# A helical minibinder on the β-sheet surface of a DUF2804 protein

The binder covered a broad surface of β-strands on a DUF2804 domain-containing protein from Actinomycetes, where aromatic and aliphatic side chains lay among scattered charges.

Target sequence: MGSAHGGRWPRRVRWNWGAASGRTDGHTVGLQLGGEWTRGTGATENALCVDGRLTKIGRELVWDFAPDDPMAPWTVHDGGAGQVDLRFTPFHVRRVRTDVGLIGNRTDQCFGHYAGTVRGDGGRPVAVDGLLGWAENVRMRW

Starting 83-residue binder: DERRREALERAIRFLELMVEVFTSRIEALEELRKLLPASEDEESPEFNASDLLEFIMERDRKRIELLKKIIERLEKALEELEQ

Structure prediction before any mutation:
Amino acid sequence: MGSAHGGRWPRRVRWNWGAASGRTDGHTVGLQLGGEWTRGTGATENALCVDGRLTKIGRELVWDFAPDDPMAPWTVHDGGAGQVDLRFTPFHVRRVRTDVGLIGNRTDQCFGHYAGTVRGDGGRPVAVDGLLGWAENVRMRW
Amino acid sequence: DERRREALERAIRFLELMVEVFTSRIEALEELRKLLPASEDEESPEFNASDLLEFIMERDRKRIELLKKIIERLEKALEELEQ
Repeated sequence: MGSAHGGRWPRRVRWNWGAASGRTDGHTVGLQLGGEWTRGTGATENALCVDGRLTKIGRELVWDFAPDDPMAPWTVHDGGAGQVDLRFTPFHVRRVRTDVGLIGNRTDQCFGHYAGTVRGDGGRPVAVDGLLGWAENVRMRW
Repeated sequence: DERRREALERAIRFLELMVEVFTSRIEALEELRKLLPASEDEESPEFNASDLLEFIMERDRKRIELLKKIIERLEKALEELEQ
């Protein structure tokens, strides 16, 4: 993991990321969830869009899932901050596997449905009821 | 030297893995859009939610384009070390 000369140079990266778009609870909702390769740096690309109003989420999200059974339900939430509290129920998984010597990629990409609650800036909670979407877990080594 | 060669080779492999992930994601997102209710083709498309998915795919296409250019430069640098 990284250089031995006093700097962190990651030889591994892990992230979760998800997206969804559609109508739910009388609203048009878009979701972008997860920090990707910048996870842990304080910079996030987390956002939700409710009826044309974009809300950026300035904190990292917490993902809970079973790495060895990606078809089991996942959760993604903002640690009680009140903007995101979702369960993701997969119905299909795509797997990408590359292993070339010390270099590897283990990526699970799931189609599924999100359910739970989201809240945009200044708005009331929106119930998310079976919103078709995507969730992934990426683990790379190099 | 040998260490520089190894570093270039590892960098190229990492960037190739990133291209692989983004390419797979774009393919999956295109399929996901086809599973959504006919929001984009019903004469009254949903502007904001559909725009988010398209924004993500376009962003990732640009990421792939940039990564491939960087890979080309690194491959050329690796060739120059072998001369």

All structures and outcomes were computed predictions, and none was measured. Each mutant was made from, and compared with, the parent sequence, meaning the best design up to that point. Residues belong to the binder unless labelled as the target's.

## Helix 1 and the central strands

The mutant with tryptophan in place of Met18, aspartate in place of Val21 and tyrosine in place of Leu32 was predicted to bind less avidly than the parent sequence. It could not be placed reliably. Val21 had rested against target Val138, where a charge may be costly to bury.

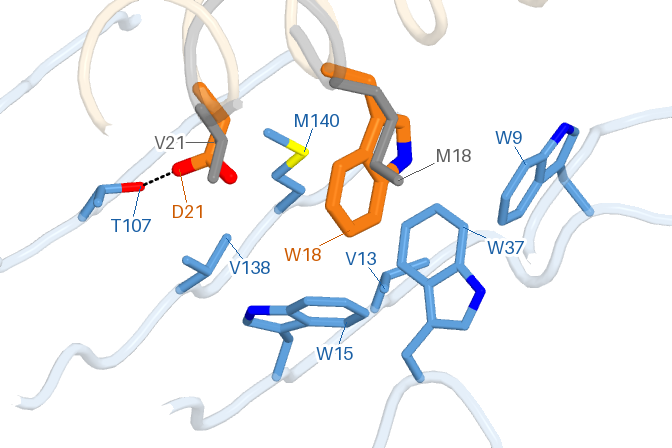
Aspartate in place of Val21 and tryptophan in place of Met18 (old side chains gray, new orange), with target Trp15, Val138 and Met140 (blue). Here and below, any dashes link polar atoms that lie close in one sampled model; only those that persist from model to model count as bonds in the text.

Methionine in place of Ala28, valine in place of Leu36 and lysine in place of Arg63 were together computed to be neutral. Met28 additionally reached target Gln109 and Cys110, perhaps offsetting contacts lost at position 36 (target Leu132) and position 63 (target Trp37 and Glu45). The parent sequence was retained.

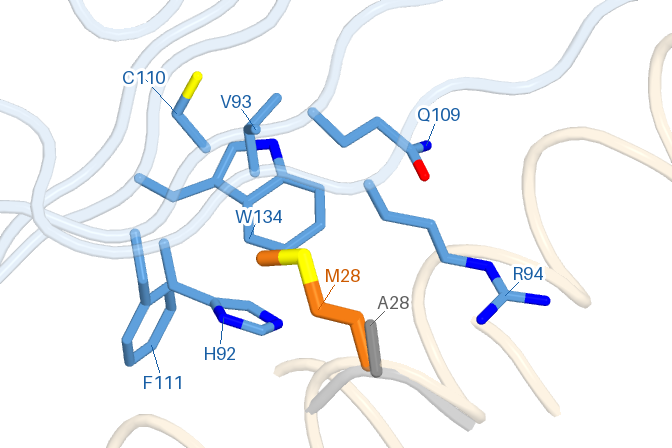
Methionine in place of Ala28, old binder overlaid on the new pose, with target Phe111 and Trp134.

Versus the parent sequence, the mutant with phenylalanine in place of Leu17, serine in place of Glu20 and tyrosine in place of Phe22 was predicted to be weaker. Its position was uncertain, but serine may be too short to reproduce Glu20's hydrogen bonds to target Thr98 and Asn105.

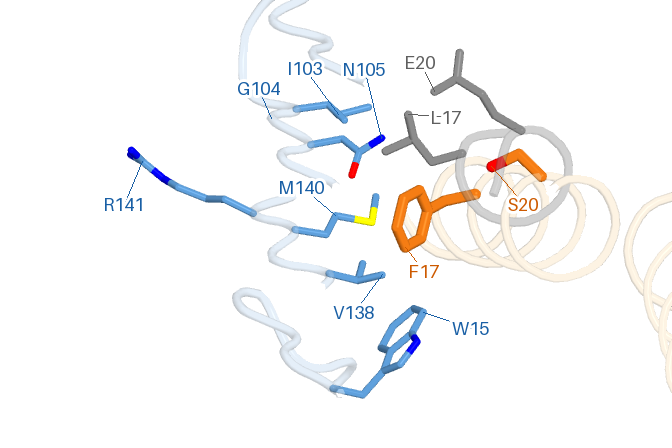
Phenylalanine in place of Leu17 and serine in place of Glu20, with target Ile103 and Asn105.

With glycine in place of Arg10, methionine in place of Phe22 and valine in place of Ala28, the binder was expected to bind less avidly. No dependable arrangement emerged. Glycine can destabilize helices, and the ring that had met target Trp37 was gone.

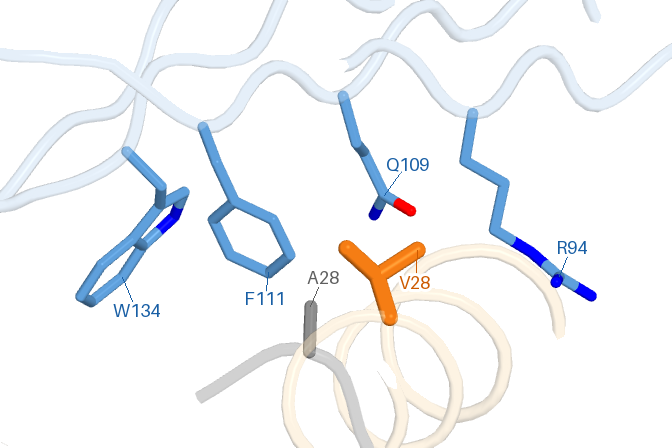
Valine in place of Ala28, with target Arg94, Phe111 and Trp134.

Phenylalanine in place of Leu17, glutamine in place of Arg25 and leucine in place of Ala49 amounted to a predicted setback. The binding mode was unresolved, although neutral glutamine could not replace Arg25's salt bridges to target Glu36 and Glu136.

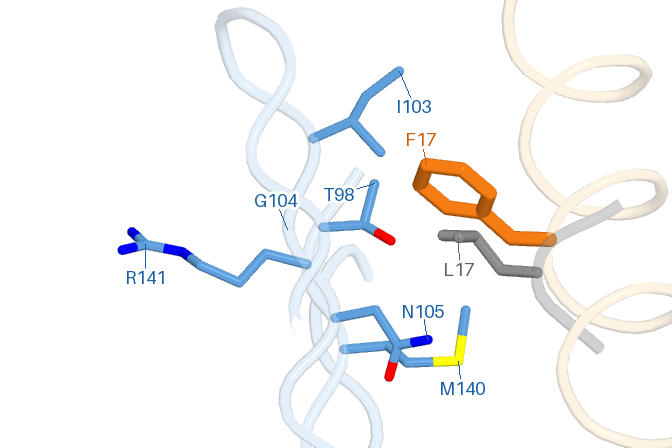
Phenylalanine in place of Leu17, with target Thr98, Ile103 and Met140.

The mutant with methionine in place of Arg13 and alanine in place of Leu29 was modelled as stronger than the parent sequence. Met13 kept the contact with target Ile103, a plausible partner for a nonpolar side chain. Ala29 met target Trp134, whereas leucine had lacked a steady contact, suggesting a closer fit. Both changes were carried forward.

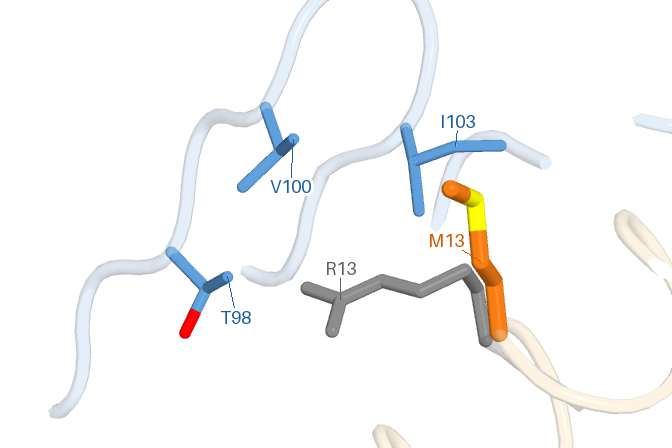
Methionine in place of Arg13, with target Val100 and Ile103.

The binder with phenylalanine in place of Met18 and leucine in place of both Arg25 and Ala28 was predicted to bind far less avidly. It had no reliable placement. Losing the salt bridge to target Glu136 and crowding target Phe111 were possible causes.

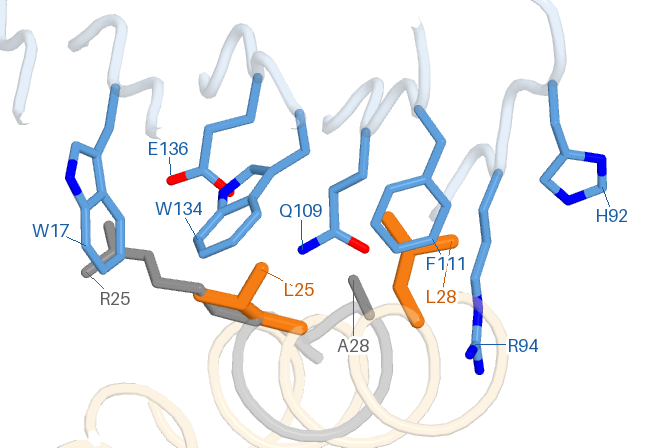
Leucine in place of Arg25 and Ala28, with target Phe111, Trp134 and Glu136.

## Helix 3 and the adjoining loop

Lysine in place of Met18, asparagine in place of Ser24 and phenylalanine in place of Leu52 gave a predicted improvement. Leu52 had lain against target Ala20 and Ser21, whereas the larger ring reached target Gly30, Leu31 and Cys49, perhaps filling that patch better. Asn24 retained a hydrogen bond to target Gln109, now involving the backbone, while Lys18 left target Trp15 and only grazed target Met140. All three changes were kept.

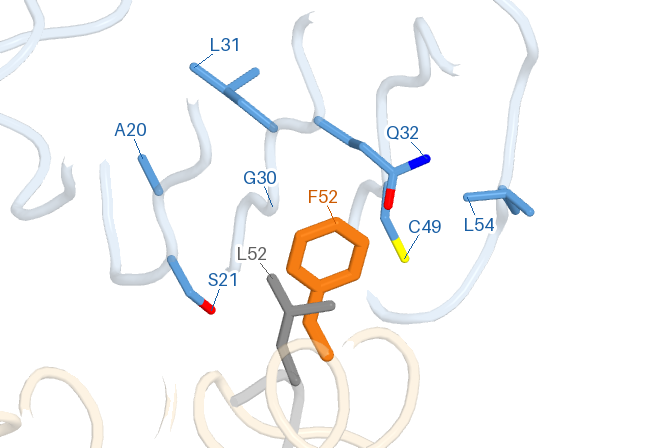
Phenylalanine in place of Leu52, with target Gly30, Leu31 and Cys49.

Against this parent sequence, the mutant with valine in place of Ile56, aspartate in place of Glu58 and lysine in place of Arg63 was computed to be much weaker. Val56 met target Trp17, position 58 stayed clear of the target, and Lys63 preserved the salt bridge to target Glu45. Arg25 lost its bridge to that glutamate, but others formed, so the contacts did not explain so large a decline.

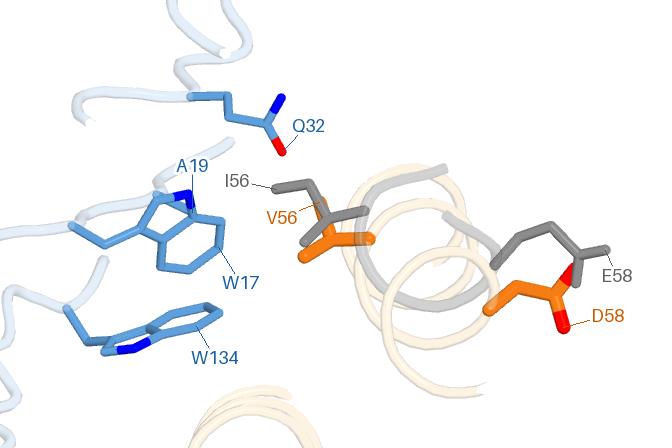
Valine in place of Ile56 and aspartate in place of Glu58, with target Trp17 and Gln32.

With aspartate in place of Glu40, leucine in place of Phe47 and arginine in place of Ala49, the binder was expected to bind less avidly. Position 40, in helix 2, lost target Arg23, and loop position 47 exchanged target Cys49, Asp51 and Gly52 for target Thr28. Arg49 lacked alanine's backbone hydrogen bond to target Ser21, possibly because it fitted poorly against the strand.

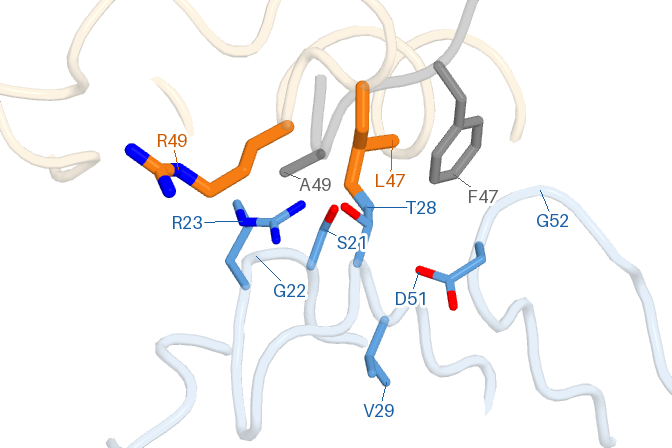
Leucine in place of Phe47 and arginine in place of Ala49, with target Ser21, Thr28 and Gly52.

Aspartate in place of Glu42, tryptophan in place of Phe55 and glutamine in place of Asp60 yielded a computed improvement. Trp55 kept target Leu54 and added target Gln32, Gln60 newly brushed target Trp17, and position 42 remained without a steady partner. Wider coverage by the indole ring may have helped, although it was not tested alone. This mutant became the parent sequence.

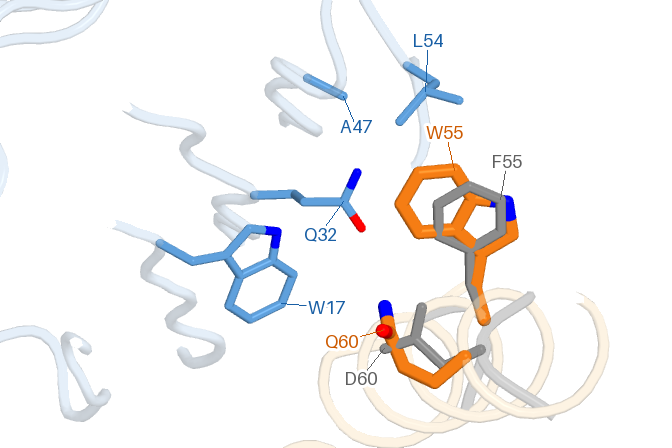
Tryptophan in place of Phe55 and glutamine in place of Asp60, with target Trp17, Gln32 and Leu54.

The mutant with glutamine in place of both Glu2 and Ala49 and valine in place of Ile56 was predicted to be weaker than the parent sequence. Position 2 stayed off the interface, Gln49 still met target Ser21 and Gly22, and Val56 still met target Trp17. Elsewhere, Glu40 lost target Arg23, while Arg63 gained packing against target Glu45.

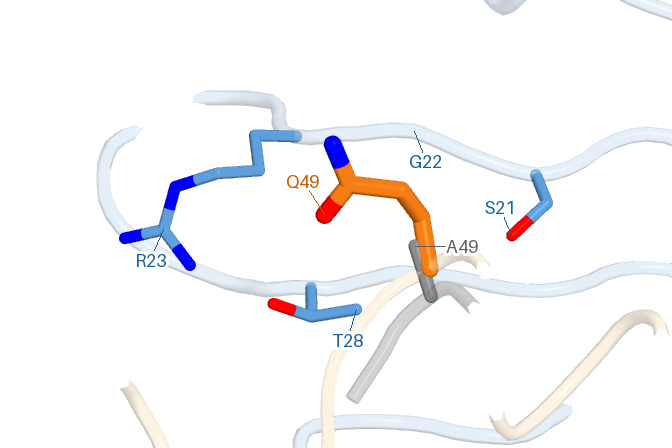
Glutamine in place of Ala49, with target Ser21 and Gly22.

The binder with just glutamine in place of Ala49 and valine in place of Ile56 was also expected to bind less avidly. The same contacts shifted, so the preceding setback did not require the change at position 2. Either added bulk at 49 or reduced bulk at 56 could have been responsible.

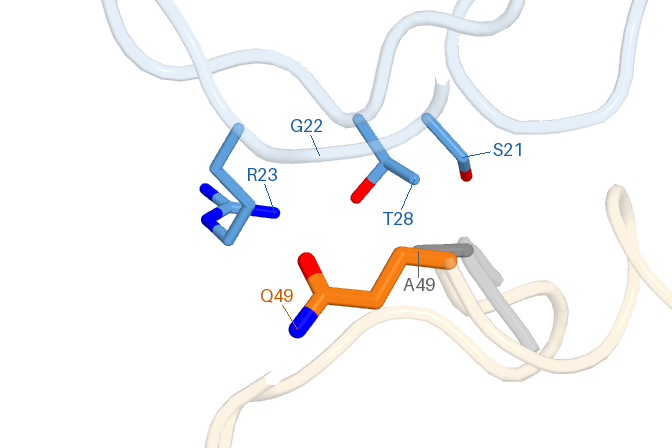
Glutamine in place of Ala49, with target Ser21, Arg23 and Thr28.

## The middle of helix 1 and its surroundings

Valine in place of Arg3, leucine in place of Arg25 and tyrosine in place of Phe47 produced a large predicted setback. Leu25 touched target Trp134 but gave up target Trp17 and the salt bridge to target Glu136. Tyr47 lost target Cys49 and Gly52. Both losses plausibly mattered more than position 3, which had no steady contact before or after.

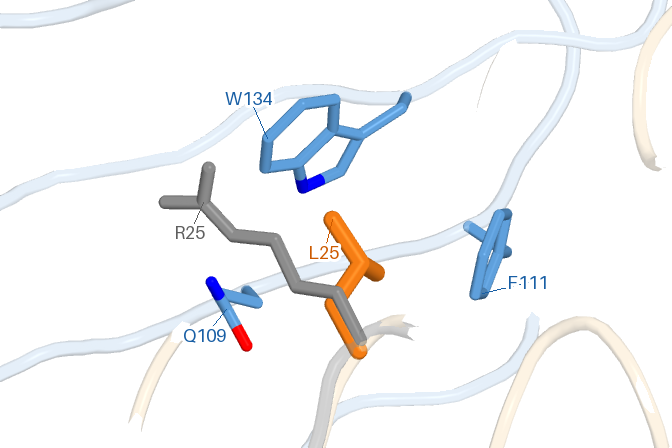
Leucine in place of Arg25, old binder overlaid on the new pose, with target Phe111 and Trp134.

Versus the parent sequence, the mutant with phenylalanine in place of Leu17 and alanine in place of Leu53 was modelled as far weaker. The binder shifted, with Phe17 leaving target Thr98, Ile103 and Gly104 for target Trp15 and Val138, and Ala53 losing target Ser21. The ring may have been too bulky for leucine's niche.

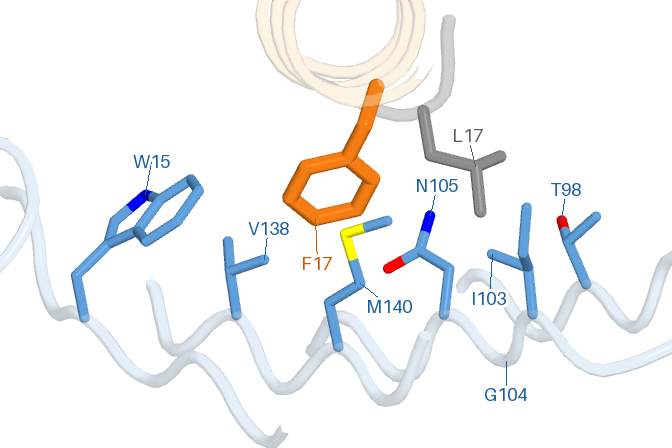
Phenylalanine in place of Leu17, with target Trp15, Ile103 and Met140.

With glutamine in place of Arg25, alanine in place of Phe52 and tyrosine in place of Arg59, the binder was predicted to bind much less avidly. It could not be positioned with confidence. Arg59 had only skimmed target Gln32, so the likelier causes were removal of the charge facing target Glu136 and of the ring covering target Leu31.

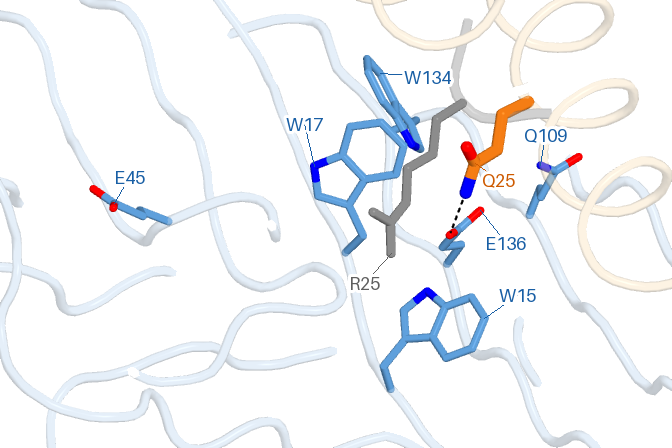
Glutamine in place of Arg25, with target Trp17 and Glu136.

Isoleucine in place of Glu6 and alanine in place of Val21 were together predicted to be neutral. Position 6 remained outside the interface, and position 21 traded target Val138 for target Trp15. A few other contacts lapsed without evident cost, and the parent sequence was retained.

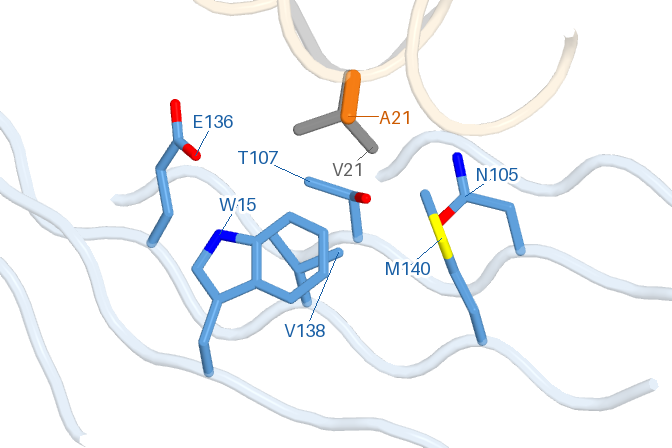
Alanine in place of Val21, with target Trp15 and Val138.

## The whole interface

The best design carried Met13, Lys18, Asn24, Ala29, Asp42, Phe52, Trp55 and Gln60. It was predicted to bind far better than the starting design, with a confidently modelled interface.

Final sequence: DERRREALERAIMFLELKVEVFTNRIEAAEELRKLLPASEDDESPEFNASDFLEWIMERQRKRIELLKKIIERLEKALEELEQ

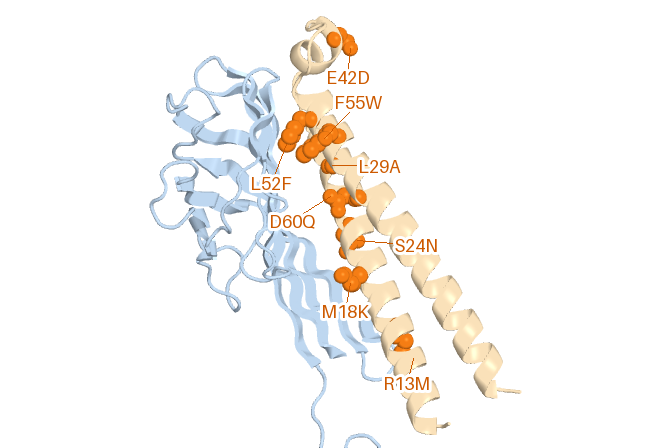
The final complex, with the target pale blue, the binder pale orange and side chains differing from the start as orange spheres.

Because changes came in groups, the preferences at single positions were inferred. Along helix 1, the predictions favored nonpolar Met13, Phe14 and Leu17 over target Ile103, Met140 and Trp142, and small Ala29 with Leu32 against target Trp134. Among these sat polar anchors: Glu20 hydrogen-bonded to target Thr98 and Asn105, and Arg25 paired with target Glu136. Around helix 3, they favored Phe47 and Phe52 beside target Cys49, Trp55 against target Gln32 and Leu54, compact Ala49 on target Ser21, and Ile56 on target Trp17.

Alanine at 21 and methionine at 28 appeared tolerable. The predictions argued against removing the positive charge at 25, placing phenylalanine at 17, replacing Phe47, enlarging Ala49 or shortening Ile56, since every mutant containing such a change fared worse.